Designing a nanobody against a STAS/SEC14 domain-containing protein

The target is a STAS/SEC14 domain-containing protein from Bacteroidota: MKMYQNDHVVVAVEYHAHLLQQVWQGLPSSENYREASLVSLQLAEKHHLSRWLIDQQQLRQFNPMDLQWFTQQWLPEAIYRLPARVRIAVVLTDLNQFNKLGSDLVLRAAFDMNPAIASRYFLDTASARAWLSTPHPSP

The starting nanobody, numbered sequentially along its chain, is: QLQLVESGGGLVQAGGSLRLSCTASGSTYIMGWFRQGPGKEREFVAYIYVSSGYTYYADSVKGRFTISRDNAKNTLYLQMNSLKSEDTAVYYCAAQDANSPTGKDVWGKGTRVTVSS

The predicted pose of the binder on its target:
């Protein structure tokens, strides 16, 4: 169910799967990037969304100042407000190495703040969804 | 179609310096350097955002390498100082075309750097 949209992103929720999906494209402005990120945090907190699918296949690049804002401002709030065990699937192609660098920085920062966060790269959404649907392992 | 041509590779002694160049045939949004050492996967070295001049470096080269760009010549540089044997690699220039509708990376053919002890 589509919950938010701007020129560079669609944010959708699948409530029964506890899934938040972002589909990015182009070169997001700081306003569009940061608004979508804040909306995503509100939705995930409200609906207990522990499975994130971040589709970057049509993304050219995130602004590095926005990634800095994300790691310094957004992530500390998210770690506090979201479920402890979050899975993050990032979908991008081998042809998007600059996008992978941006994701690496963000995912590394998230892991450093909460080692229970699991993240993984995929070449397509079907593989990402399959991994996100895997049940949590028992202690 | 954007094209990237690297130059400046060669043989250099450990502790030495070398400057790589990469000339782009068109407008770019982001440009950077990657490298692939013998038996290793390609790894990131440094990038620069063309419009803002923002730069970012891999931890392994911070303080030793400097990325820069000459806007008038549409040319990217990598100044490599205090070279070590682990810097031996083929160095690739990469960029994103400012005018392309896709986010596809464009790659040069690479230039070889060999650091001897």
């Amino acid at each position: 169910m589509k919950m938010y949209q701007n020129d560079h992103v669609v944010v959708a929720v699948e409530y029964h799967a506890h899934l938040l999906q972002q589909v990015w494209q182009g070169l997001p402005s700081s306003e569009n990037y940061r608004e979508a990120s804040l909306v995503s945090l509100q939705l995930a907190e409200k609906h207990h969304l522990s499975r994130w699918l971040i589709d970057q296949q049509q993304l050219r690049q995130f602004n590095p100042m926005d990634l800095q804002w994300f790691t310094q401002q957004w992530l500390p709030e998210a770690i506090y407000r979201l479920p402890a065990r979050v899975r993050i699937a990032v979908v991008l192609t081998d042809l998007n190495q600059f996008n992978k660098l941006g994701s690496d920085l963000v995912l590394r920062a998230a892991f450093d703040m909460n080692p229970a966060i699991a993240s993984r790269y995929f070449l397509d959404t079907a593989s990402a969804r399959a991994w996100l649907s895997t049940p949590h392992p028992s202690p | 179609q954007l094209q990237l041509v690297e130059s400046g590779g060669g043989l250099v002694q450990a502790g030495g310096s070398l400057r790589l160049s990469c000339t782009a045939s068109g407008s770019t949004y982001i440009m950077g350097w990657f490298r692939q050492g013998p038996g290793k996967e390609r790894e990131f070295v440094a990038y620069i955002y063309v419009s803002s001049g923002y730069t970012y470096y891999a931890d392994s080269v911070k303080g030793r390498f400097t990325i820069s760009r000459d806007n008038a010549k549409n040319t990217l540089y990598l100044q490599m100082n205090s070279l070590k044997s682990e810097d031996t690699a083929v160095y690739y220039c990469a960029a994103q075309d400012a005018n392309s509708p896709t986010g596809k990376d464009v790659w040069g053919k690479g230039t070889r750097v060999t650091v001897s002890s």

Every structure and binding change here is computed by a model, not measured.

Q: What happens if the binder swaps I to V at position 30 and Q to M at position 96? Both old residues rest against target F98, and Q96 also hydrogen-bonds to the backbone of target R60.

A: The variant is predicted to diminish binding. Both new residues still touch F98, but M96 only lies against R60. Methionine lacks glutamine's amide, so the lost hydrogen bond is a plausible cause.

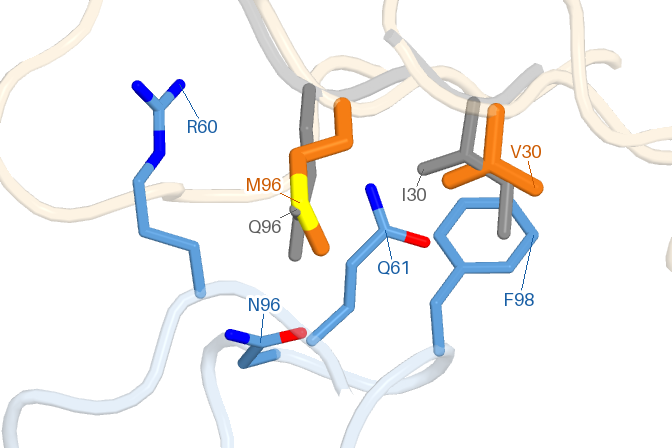
The swaps Q to M at position 96 and I to V at position 30, with old side chains gray, new ones orange, and target R60 and F98 blue. Each close-up shows one of several predicted models, with close polar atoms joined by dashes; the description keeps to bonds found in a majority of the models.

Q: What about Y to R at position 47, Y to M at 49, S to I at 100 and D to Y at 105? Y47 touches target F98, and Y49 meets target P64 and the F62 backbone. The S100 backbone hydrogen-bonds to target R60, while D105 lies along target L95 through F98.

A: This is computed to be strongly unfavorable. The binder can no longer be placed reliably, perhaps because aromatic packing and polar contacts are disturbed together.

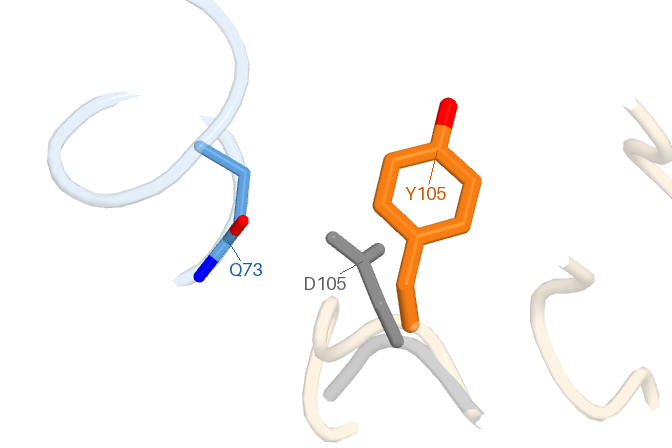
The D to Y swap at position 105, with target Q73.

Q: How does the binder fare with G to L at position 32, A to L at 95, Q to D at 96 and S to G at 100? G32 and A95 graze target F98, while Q96 and S100 hydrogen-bond to target R60.

A: The swaps are predicted to diminish binding greatly, leaving no dependable arrangement of the complex. The leucines may crowd the space around F98.

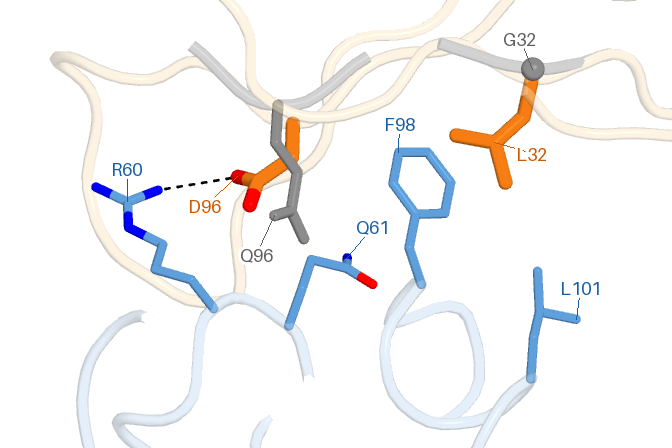
The swaps Q to D at position 96 and G to L at position 32, with target R60 and F98.

Q: What follows from Y to A at position 29, G to V at 32, Y to W at 56 and Q to I at 96? On the target, Y29 contacts L27 and Q61, G32 brushes F98, Y56 meets L105, and Q96 reaches R60 and F98.

A: The result is computed to be highly unfavorable, and the binder's placement becomes uncertain. Replacing Q96 is again a suspect, though any of the swaps could contribute.

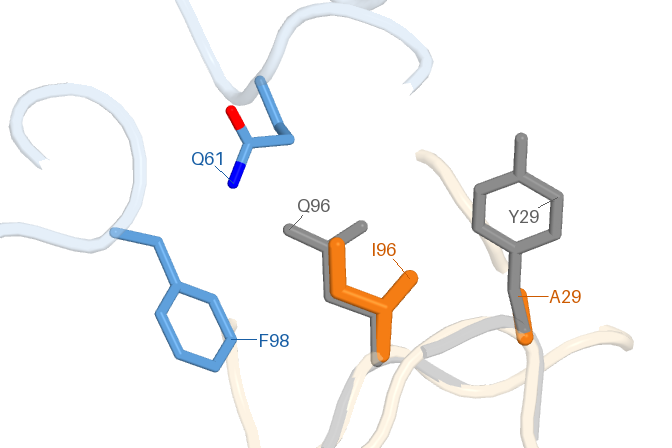
The swaps Q to I at position 96 and Y to A at position 29, with target Q61 and F98.

Q: Suppose one binder loop takes P to Y at position 101, T to N at 102 and K to Y at 104? P101 has no lasting target contact, T102 skims target R60, and K104 leans on target L95.

A: This is predicted to diminish binding sharply, with no trustworthy new contacts to inspect. Removing proline might loosen the loop, but the sparse original contacts do not explain so large a loss.

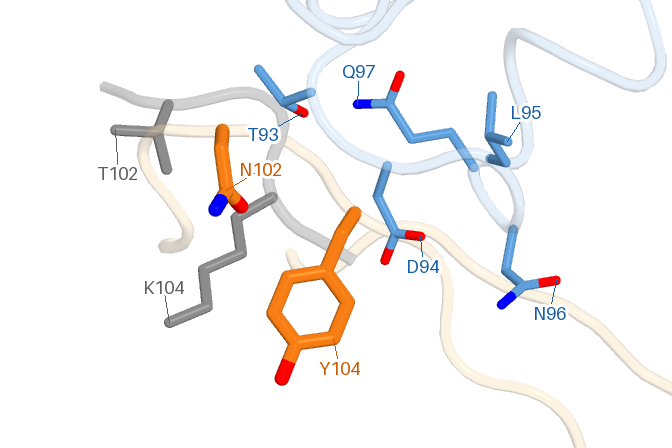
The swaps K to Y at position 104 and T to N at position 102, with target D94, L95 and N96.

Q: What comes of I to H at position 30, Y to F at 54, A to R at 98 and G to S at 103? I30 touches target F98, and Y54 covers target P64 and M65. A98 and G103 graze target R60, with G103 also near target L95 and N96.

A: The variant is predicted to boost binding and becomes the current lead. S103 rests on target R60 and hydrogen-bonds to target N96 and the L59 backbone. H30 adds target F62, F54 meets target P64 and Q68, and R98 remains peripheral. Some contacts disappear, including a bond from the binder's D97 backbone to R60. The serine hydroxyl and histidine ring may outweigh those losses, although neither is tested alone.

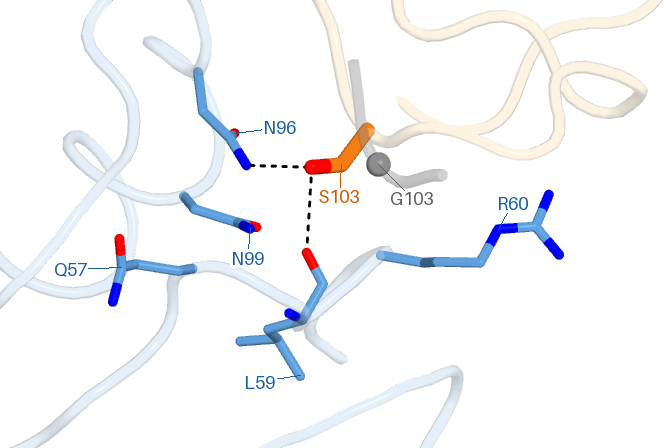
The G to S swap at position 103, with target L59, R60 and N96.

Q: How does this lead respond to G to M at position 32, Y to W at 49, F to L at 54 and D to M at 105? G32 lies near target F98, both rings touch target P64, and D105 hydrogen-bonds to the target backbone at L95 and Q97.

A: The combination is computed to be very unfavorable and yields no reliable complex. Crowding at position 32 or losing the polar side chain at 105 could be responsible.

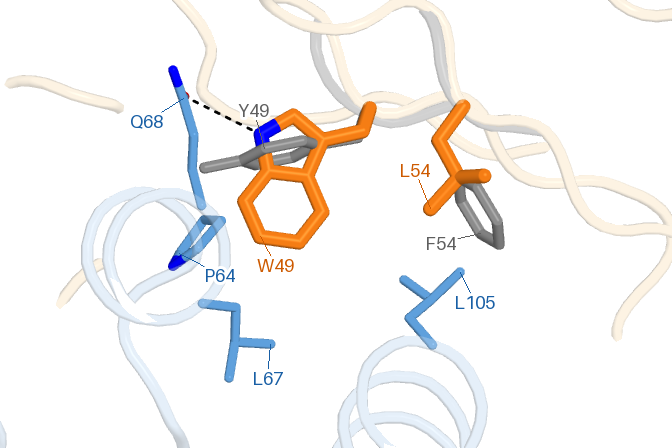
The swaps Y to W at position 49 and F to L at position 54, with target P64, Q68 and L105.

Q: And Y to N at position 49, D to P at 97 and T to N at 102? Y49 sits against target P64, D97 has no consistent partner, and T102 brushes target R60.

A: These swaps are computed to be favorable and join the current lead. N49 keeps the P64 contact, and N102 still only skims R60. The P97 backbone and binder Q96 now hydrogen-bond to target Q61, while binder S52 and F54 reach target M65 and L105, respectively. Proline may hold the loop in a useful shape, offsetting contacts lost with target L95, N96 and F98.

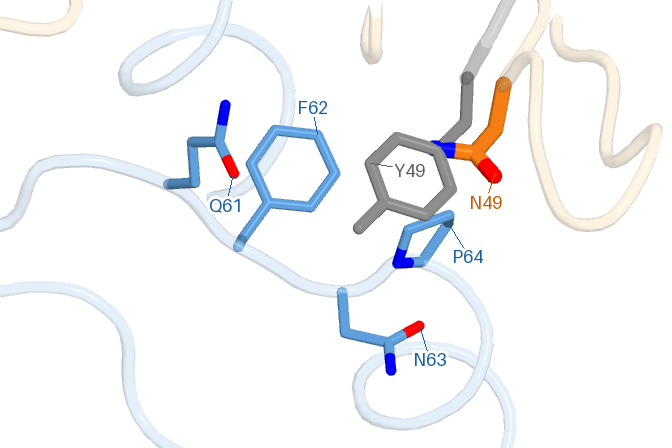
The Y to N swap at position 49, with target Q61, F62 and P64.

Q: What is the effect of T to V at position 28 and D to Q at position 105? T28 makes no regular target contact. D105 touches target N96 and F98 and hydrogen-bonds to the target Q97 backbone.

A: The pair is predicted to boost binding and is carried forward. Q105 hydrogen-bonds to the target backbone at both L95 and Q97, and binder Q96 regains target F98. Since V28 also lacks a stable contact, the likelier contributor is glutamine, which is longer than aspartate and can donate hydrogen bonds as well as accept them.

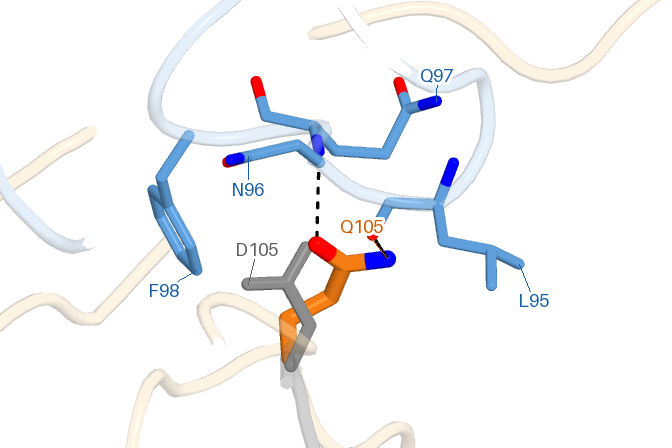
The D to Q swap at position 105, with target L95, Q97 and F98.

Q: What about V to T at position 28, H to I at 30, S to G at 103 and Q to D at 105? V28 has no regular partner. On the target, H30 touches F62 and F98, S103 meets R60 and N96, and Q105 engages L95, Q97 and F98.

A: Restoring these starting residues is predicted to diminish binding greatly. I30 still contacts F62 and F98 and adds target P64, but G103 loses the hydrogen bond to N96, and D105 loses the one to L95. This suggests that those polar links matter.

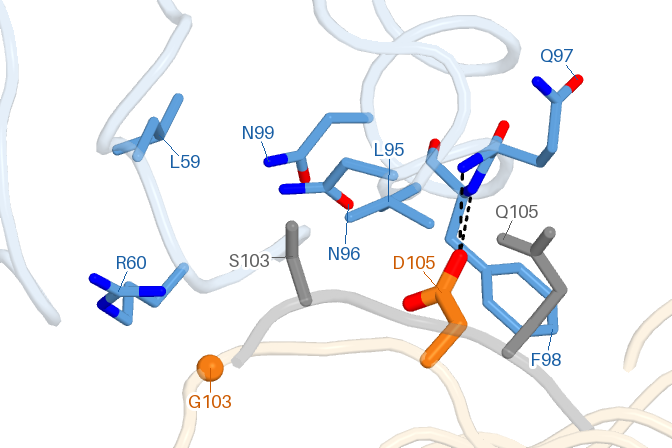
The swaps Q to D at position 105 and S to G at position 103, with target R60, L95, N96 and Q97.

Q: How do Y to W at position 47, S to W at 52 and S to Y at 100 play out? Y47 nestles against target F62, F98 and L101, S52 touches target M65, and the S100 backbone bonds to target R60.

A: Together they are computed to be strongly unfavorable, and the binding geometry is left in doubt. Each swap adds bulk, so crowding is a reasonable guess.

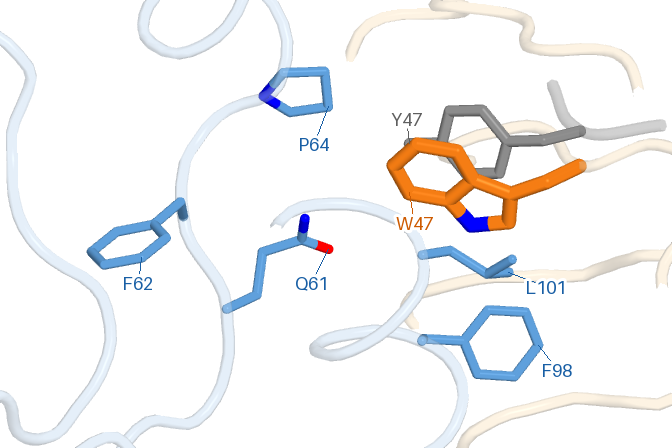
The Y to W swap at position 47, with target F62, F98 and L101.

Q: What if the swaps are Y to F at position 29, H to R at 30 and S to G at 103? Y29 contacts target Q61, H30 meets target F62 and F98, and S103 hydrogen-bonds to target N96.

A: They are predicted to diminish binding steeply, and no convincing placement emerges. A long, charged arginine may fit poorly beside the phenylalanines, and glycine again removes the serine hydroxyl.

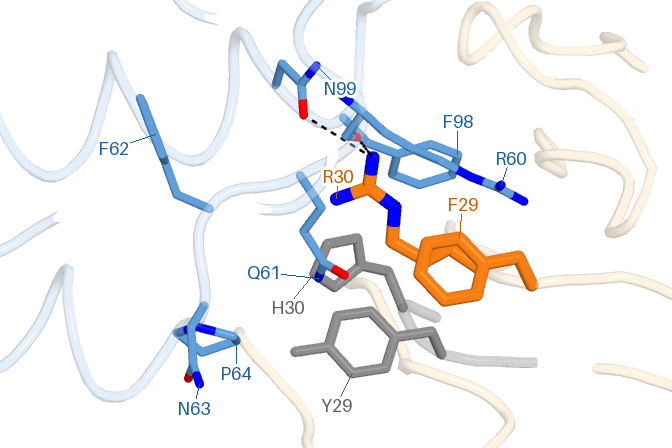
The swaps H to R at position 30 and Y to F at position 29, with target Q61, F62 and F98.

Q: What results from S to M at position 52 and A to N at position 94? S52 rests on target M65, and A94 on target F98.

A: The variant is computed to be highly unfavorable, with an unreliable docking position. Asparagine may be too large and polar for the spot alanine fills, though the methionine cannot be ruled out.

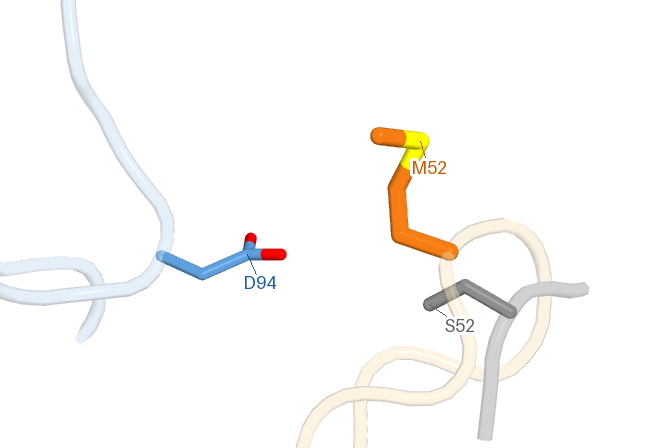
The S to M swap at position 52, with target D94.

Q: How about H to Q at position 30, Y to L at 47, S to E at 52 and A to M at 94? H30, Y47 and A94 all contact target F98, while S52 meets target M65.

A: This set is predicted to diminish binding severely. Its new contacts are too uncertain to interpret, but reshaping several sides of the F98 pocket probably spoils the fit.

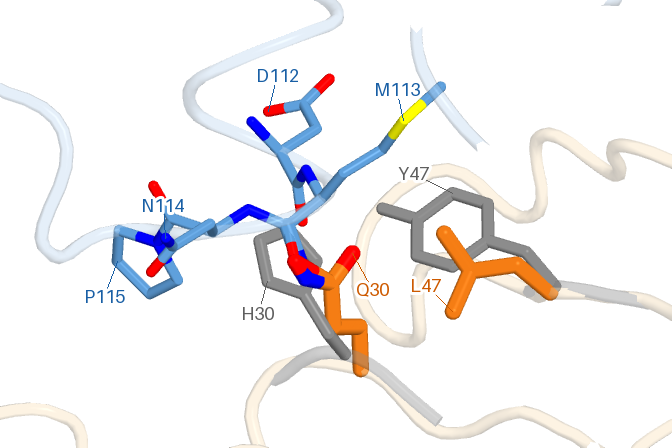
The swaps H to Q at position 30 and Y to L at position 47, with target D112 through P115.

Q: What happens with S to W at position 52 and A to V at position 95? S52 touches target M65, and A95 only grazes target F98.

A: The pair is computed to be unfavorable, so the current lead stands. W52 hydrogen-bonds to target N63 and lies against target P64 and M65, gains that do not explain the decline. Either larger side chain might introduce strain.

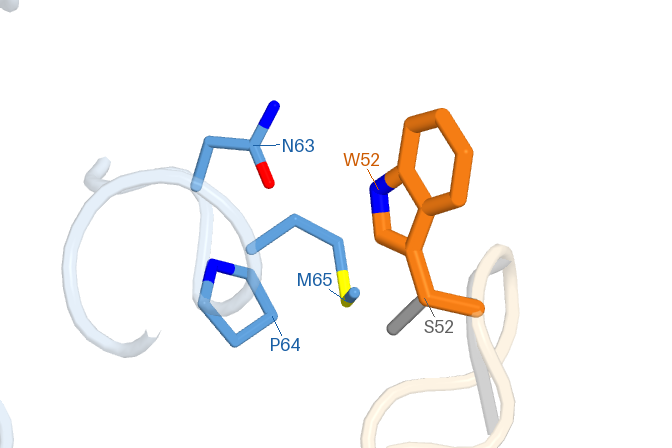
The S to W swap at position 52, with target N63, P64 and M65.

The best design overall carries V28, H30, N49, F54, P97, R98, N102, S103 and Q105. Its interface is modelled with confidence, and together these swaps are predicted to boost binding greatly over the start.

Its sequence is: QLQLVESGGGLVQAGGSLRLSCTASGSVYHMGWFRQGPGKEREFVAYINVSSGFTYYADSVKGRFTISRDNAKNTLYLQMNSLKSEDTAVYYCAAQPRNSPNSKQVWGKGTRVTVSS

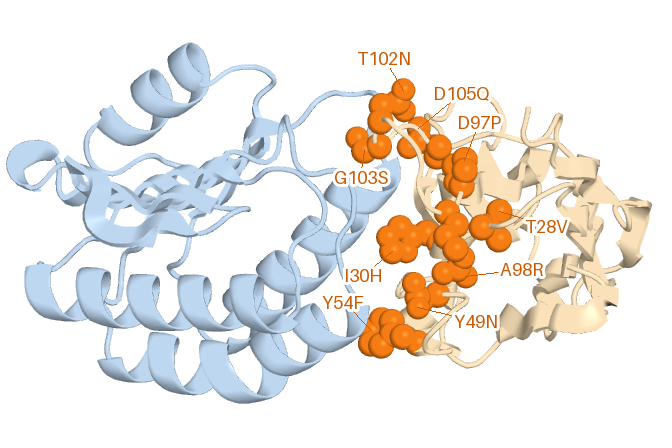
The final complex, with the target pale blue, the binder pale orange and side chains that differ from the start as orange spheres.

The predictions favor a binder that fits closely around target F98 and its hydrophobic neighbors, using the rings of H30 and Y47 and the small A94. Binder aromatics F44, F54 and Y56 extend that cover across target L101, L105 and P64, and binder D59 forms a salt bridge with target R108.

They also favor neutral hydrogen-bonding side chains on the binder: Q96 for target R60 and Q61, S103 for target N96, and Q105 for the target backbone at L95 and Q97, with binder P97 possibly steadying the loop. They argue against removing those polar groups, replacing Y47, or adding bulk at binder positions 32, 52, 94 and 95, although each warning rests on swaps made in combination.